# Changing a minibinder against a GNAT acetyltransferase

The target was a bacterial acetyltransferase of the GNAT family.

Target sequence: MIVREYRKSDLPEISRLFYNTIHQINSRDYIREQIEAWAAEIKDELFWQERFRNDLVYVVETNHSIVGFTNFKTTGYIDCFYVHHQWQGQGVGSLLIKKIESEARKQQISLLFLEASITAMPFFKAKGFVVIREQERLYNGCRFKQFYLEKSFII

Starting binder: MTRKERVSQYMRNMKQVLANNPEVSEEIKKEIKELLKELEEEVEKGPTEESYDRLMDKHIDILQKVASQ

In silico complex, binder last:
């Protein structure tokens, strides 16, 4: 498994990975209505190009397949963080976090932050993120419980 | 981390966000500068639970605005 910068040619796999992980993994913690509000359809390339605009975007590749991706901003915001549903618990997320933290140090980003799903929150806690508060997001007509997490560095 | 240490971390983070993101709107830059002034004052005074919670909420709100640009 290797971590690399994304390419536009990765977007079809990223789209399928996003859809499948939400429907296969996040569905354990969210009801059908919420899953449909989150990912009713496979997002097109324009959605991702806009979502990734001005972001640092990394993928984990193994055997020519994308098994994880993340995008984050130089403000320290981690936006998307997804691991392929068939590759859960195999160190893919750890590789992505390690890459984010390495890049944060290079960019002199002193604090990483994100809004984690119920599903993702335990992973980020295990990586040294601190839950600062619980919150609720209204998205496509559904309410989602989220956790605001931070991880600070001394640079 | 103590409340004072956390407030100091927010101050460093706001300074760095301002320095590293010159393209954020002038409105957001103004909010960051106002929060920096409050953070500096509160570190000197020693934050209470109430002042820390208020500053934490402002810090989160600004970061979420920057993230949505």

Every structure and every verdict on binding here came from computation, not experiment.

## H to Q at position 59, V to E at position 66

We begin in the binder's third helix, where H59 grazed the target's L111 and E150, and V66 rested on its T75. With glutamine and glutamate there, the design scored level with the start, which remained our reference, the best design so far. Q59 grazed the same residues, while E66 only brushed the target's K73 and T75. Neither original side chain seemed essential here.

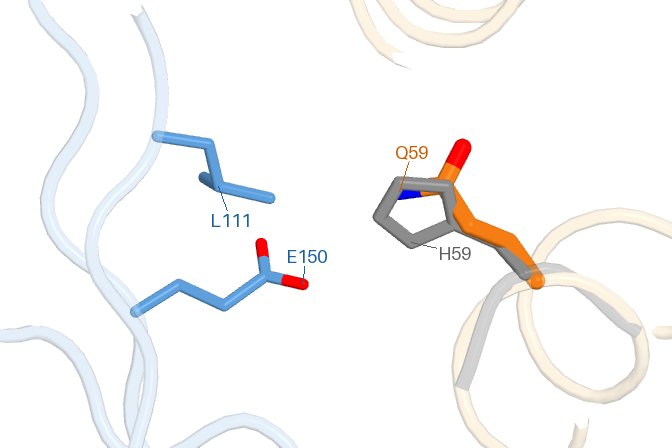
H to Q at position 59 near target L111 and E150, with the old side chain gray, the new one orange and target residues blue. Each close-up shows one of several predicted models, with close polar atoms joined by dashes; a bond that most other predictions lack is treated as absent in the text.

## D to N at position 57

The binder's D57 formed a salt bridge with the target's R133. Swapping in asparagine made no appreciable predicted difference, and the reference stood. N57 hydrogen-bonded to the same arginine, so a neutral partner apparently served as well as a charged one.

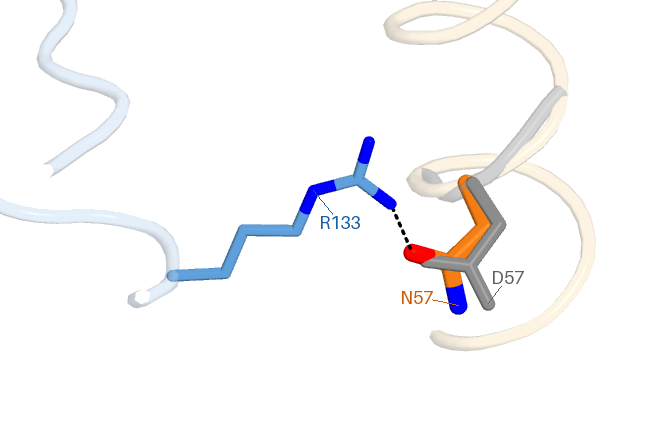
D to N at position 57, beside target R133.

## M to F at position 56

Next door, phenylalanine replaced M56, which lay against the target's I132. This step scored below the reference. No reliable bound arrangement emerged, so we can only guess that a rigid ring fitted less easily than flexible methionine.

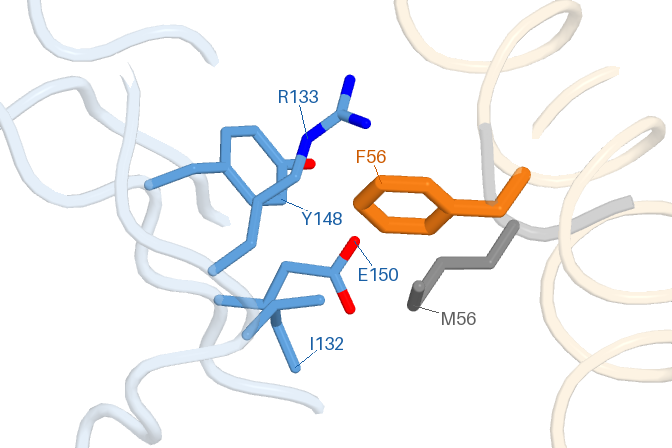
M to F at position 56, with target I132, R133, Y148 and E150.

## E to K at position 49

This change reversed the charge of E49, a third-helix residue with no lasting target contact. The design scored about the same and was set aside. Lysine found no partner either, which probably explains the indifference.

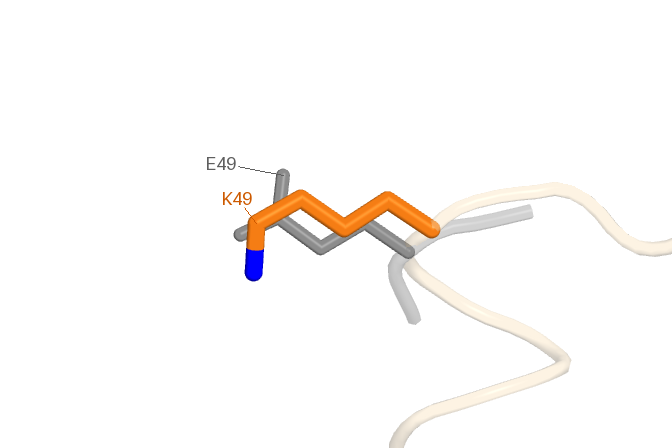
E to K at position 49, with no target residue close enough to draw.

## S to K at position 25

Lysine also went in for S25, in a binder loop that made no consistent contact with the target there. This design scored above the reference and took its place. K25 made no stable contact either, so the contacts leave the gain unexplained.

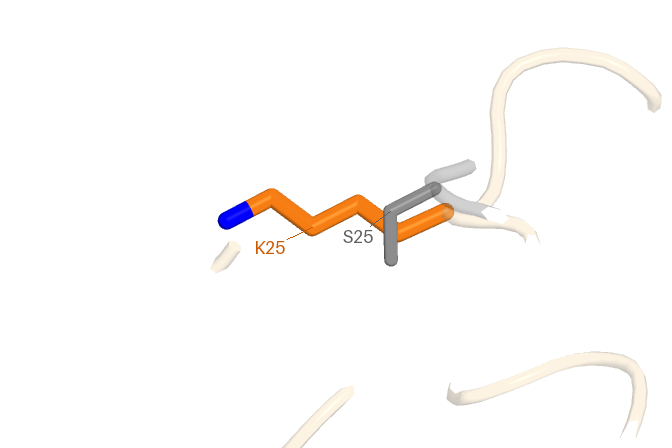
S to K at position 25, too far from the target for any of its residues to appear.

## Q to L at position 9, I to A at position 60

In the binder's first helix, Q9 touched and hydrogen-bonded to the target's S152. In the third, I60 leaned on the target's R133 and Y148. Together, leucine and alanine scored far above the reference, and both were carried forward.

L9 nestled against the target's L111, S152 and I154, while A60 kept only the contact with Y148. The binder's Y10 gained a hydrogen bond to target E150, and the backbone of its D57 gained one to R133, although its N13 left L111. Leucine plausibly suited the greasy patch, and alanine may have let the helix settle closer, but this step cannot divide the credit.

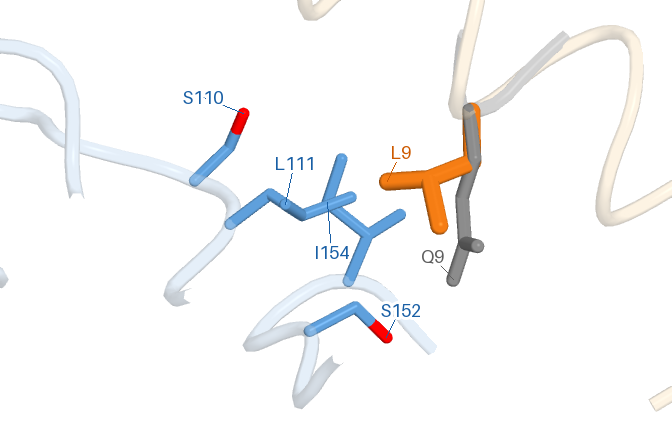
Q to L at position 9, among target S110, L111, S152 and I154.

## N to H at position 21, D to N at position 57

The binder's loop residue N21 hydrogen-bonded to target T74, while D57 held target R133 through a salt bridge and a backbone hydrogen bond. The pair of changes was expected to help, and became part of the reference.

H21 bonded to the backbone of T74 and lay against both T74 and T75. N57 kept the backbone bond and traded the salt bridge for a hydrogen bond. Since asparagine alone had been neutral earlier, the histidine ring's fit on this target loop was the likelier cause, though the background had changed.

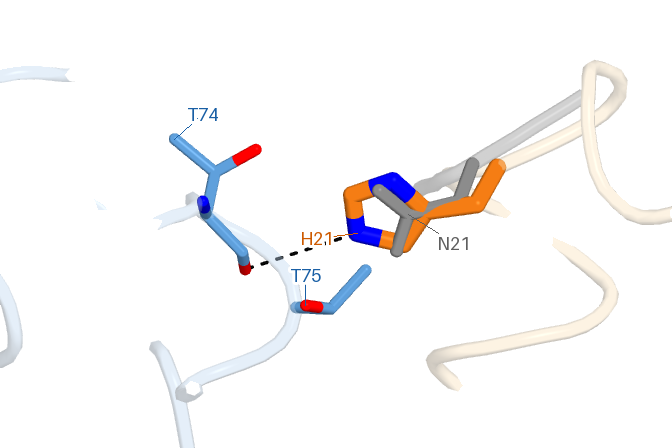
N to H at position 21, next to target T74 and T75.

## Y to W at position 10, N to T at position 57

Now consider two hydrogen-bonding binder residues: Y10, paired with target E150, and N57, paired with target R133. With tryptophan and threonine, the design scored below the reference. Both newcomers only skimmed the target, and the binder's R6 lost its salt bridge to E150. Tryptophan lacks tyrosine's hydroxyl and threonine has less reach than asparagine, so either could have been responsible.

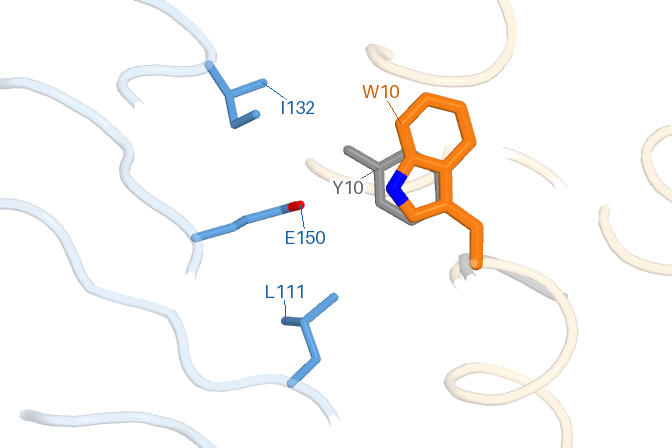
Y to W at position 10, with target L111, I132 and E150.

## N to Y at position 13, N to R at position 57

Here tyrosine replaced the first helix's N13, which sat on target L111, and arginine replaced N57, the partner of target R133. The combination was expected to hurt. Y13 kept L111 and added a hydrogen bond to the target backbone at T75, but R57 hardly met R133. Placing arginine beside arginine may have cost more than the new bond offered.

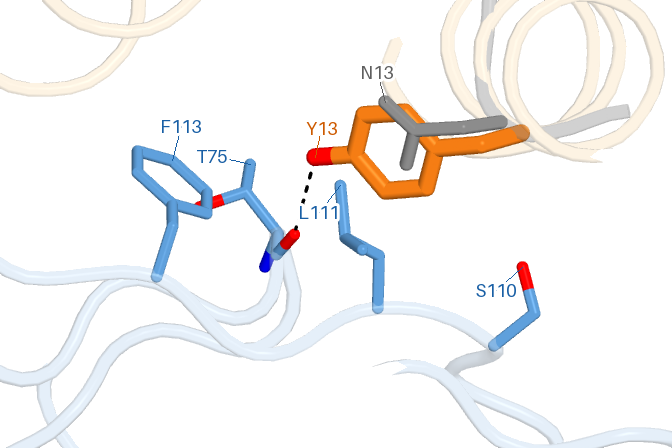
N to Y at position 13, near target T75, S110, L111 and F113.

## L to E at position 63, A to R at position 67

Toward the end of the third helix, L63 touched the target's F113, and A67 touched its Y77 and F113. Making both binder residues charged gave a design that scored far below the reference.

R67 formed a salt bridge with target E115 but also approached the positive R137. E63 still lay on F113, and the binder's Q16 and H21 each lost a bond to the target backbone. Pressing a carboxylate onto a nonpolar ring probably carried a penalty, as did the neighboring like charges.

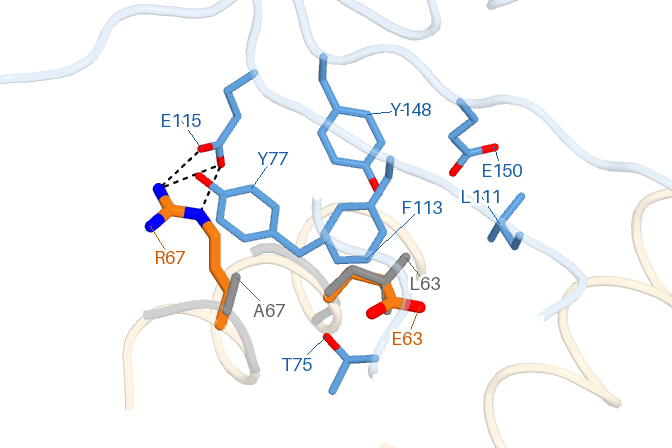
L to E at position 63 and A to R at position 67, with target residues including Y77, F113 and E115.

## H to N at position 21, A to I at position 60

This step restored two starting residues, replacing H21 on the target's T74 and T75, and A60 on its Y148. It was expected to hurt greatly. N21 bonded to T74, though no longer to its backbone. I60 again pressed on target R133, and the binder's N57 lost its backbone bond there. That fits the idea that bulk at position 60 held the helix away, although losing histidine may also have mattered.

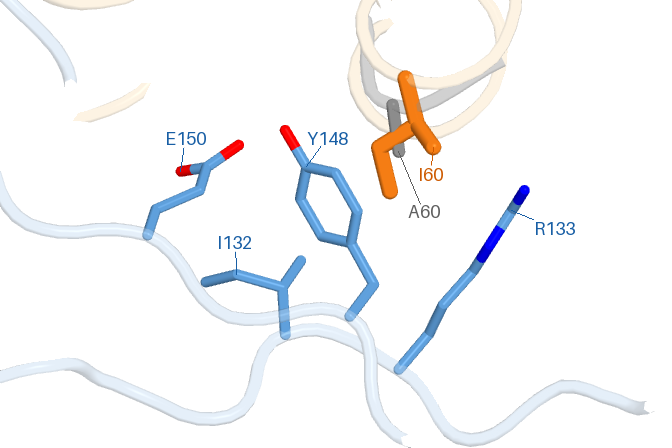
A to I at position 60, among target I132, R133, Y148 and E150.

## L to F at position 9, A to L at position 60

What about enlarging L9, which touched target S152, together with A60, which touched target Y148? The result scored far below the reference. The binder could not be placed with confidence, leaving no contacts to interpret. Crowding at either site was one possibility.

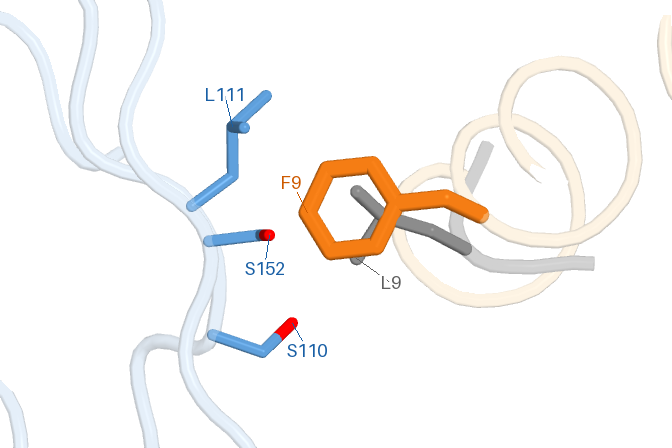
L to F at position 9, beside target S110, L111 and S152.

## Y to F at position 10, L to P at position 63

The binder's Y10 bonded to target E150, and its L63 covered target F113. Phenylalanine and proline together were expected to hurt badly. Again there was no trustworthy model of the complex. Phenylalanine removes the hydroxyl and proline tends to break helices, so both were suspects.

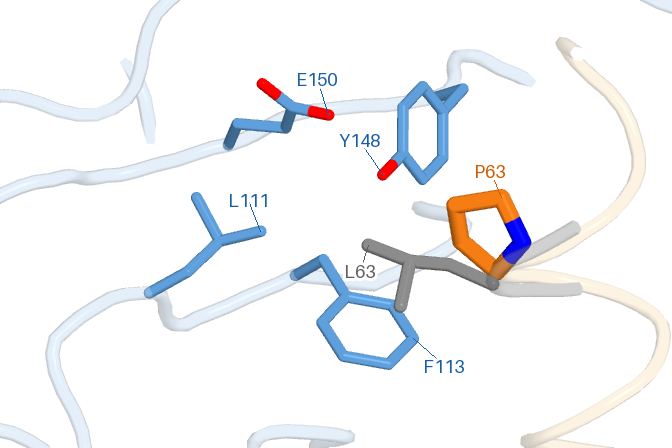
L to P at position 63, with target L111, F113, Y148 and E150.

## H to F at position 59

By now the binder's H59 hydrogen-bonded to target E150. Phenylalanine in its place scored below the reference. F59 lay against the target's L111 and E150 without that bond, and the binder's Q16 and H21 each lost a bond to the target backbone. Since glutamine had been tolerated earlier, this spot beside an acid seemed to prefer a polar residue.

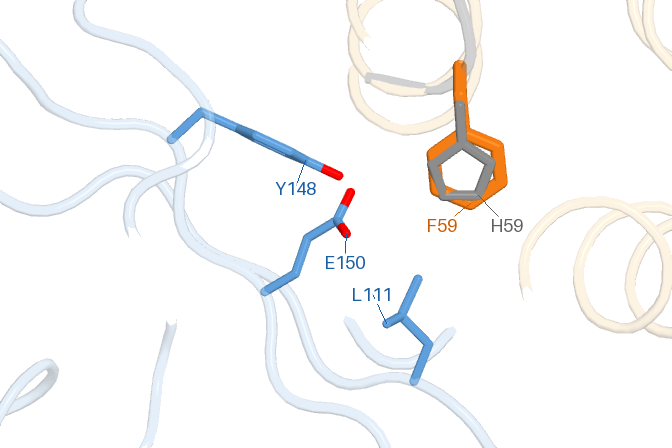
H to F at position 59, near target L111, Y148 and E150.

## N to T at position 13

Back in the first helix, threonine replaced N13 on target L111. The design scored on a par with the reference and was not kept. T13 preserved the contact, while the binder's L9 gained target I154 and its H59 lost the bond to E150. Either small side chain appeared adequate.

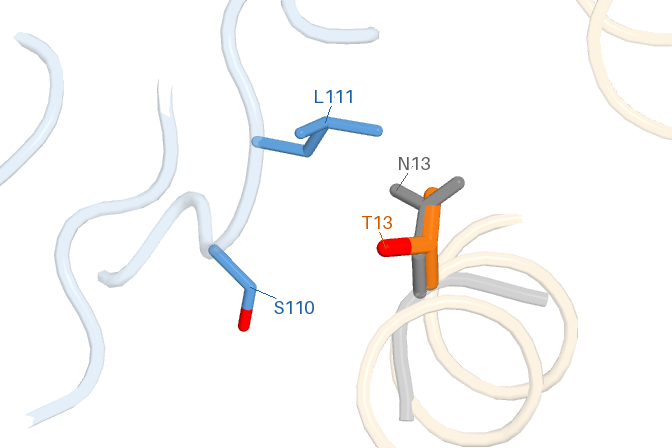
N to T at position 13, beside target S110 and L111.

## L to F at position 9, L to V at position 63

Two binder leucines changed here, L9 on target S152 and L63 on target F113. The design scored far below the reference. Yet F9 spread across the target's S110, S152, F153 and I154, and V63 touched its F113 and Y148. The binder's Q16 lost its bond to the S110 backbone, perhaps displaced by the ring, and valine favors helices less than leucine. Wider contact evidently did not ensure a better fit.

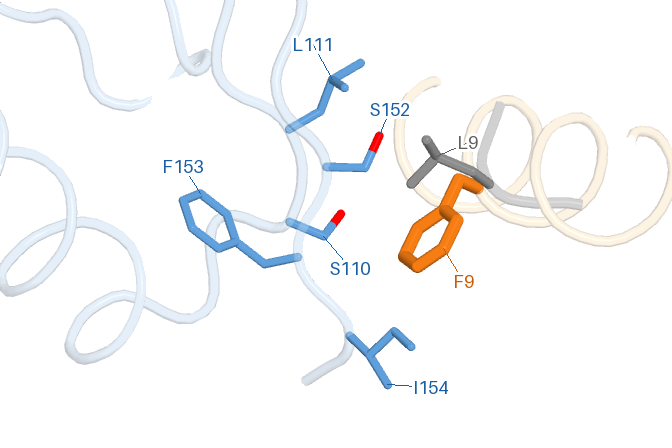
L to F at position 9, with target S110, L111, S152, F153 and I154.

## Q to R at position 64

In the third helix, Q64 hydrogen-bonded to the target's E115 and R133 and rested on its Y148. Arginine there was expected to hurt. R64 still touched E115, but lost both bonds and brought positive charge near R133. A neutral amide, able to donate and accept hydrogen bonds, probably suited these oppositely charged neighbors better.

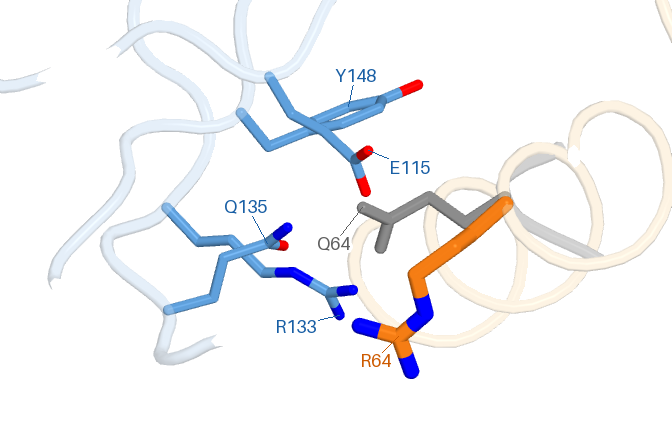
Q to R at position 64, among target E115, R133, Q135 and Y148.

## What this target wants

The best design came from the seventh step and scored far above the start, with a confidently predicted interface. It carried L9, H21, K25, N57 and A60.

Final binder: MTRKERVSLYMRNMKQVLANHPEVKEEIKKEIKELLKELEEEVEKGPTEESYDRLMNKHADILQKVASQ

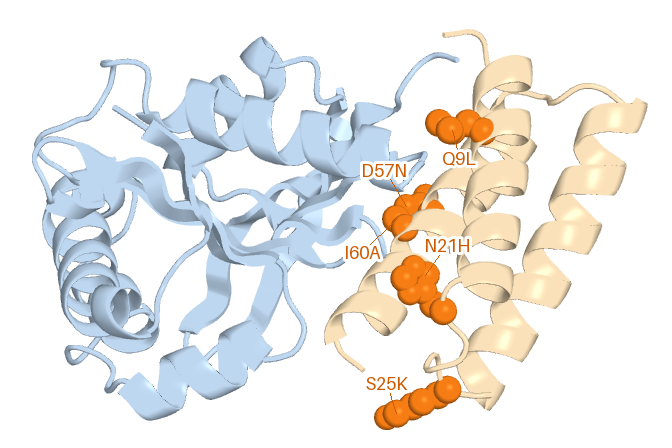
The final complex, with the target pale blue, the binder pale orange and side chains differing from the start as orange spheres.

The predictions favored modest nonpolar binder residues against the target's strands: leucine at 9 by S152, methionine at 56 on I132, alanine at 60 on Y148, leucine at 63 on F113 and alanine at 67 on Y77.

Around these, they favored polar partners. The binder's R6, Y10 and H59 met target E150, its N57 and D61 met R133, and its Q64 bridged R133 and E115. Its Q16 and H21 held the backbones of target loops. Lysine at 25 was also favored, for no visible reason.

They disfavored designs with extra bulk at binder positions 9, 56 or 60, phenylalanine at 59, other rings at 10, arginine near target R133, or charge or proline facing target F113. Many of those changes came in pairs, so the firmest warnings concerned phenylalanine at 56 or 59 and arginine at 64.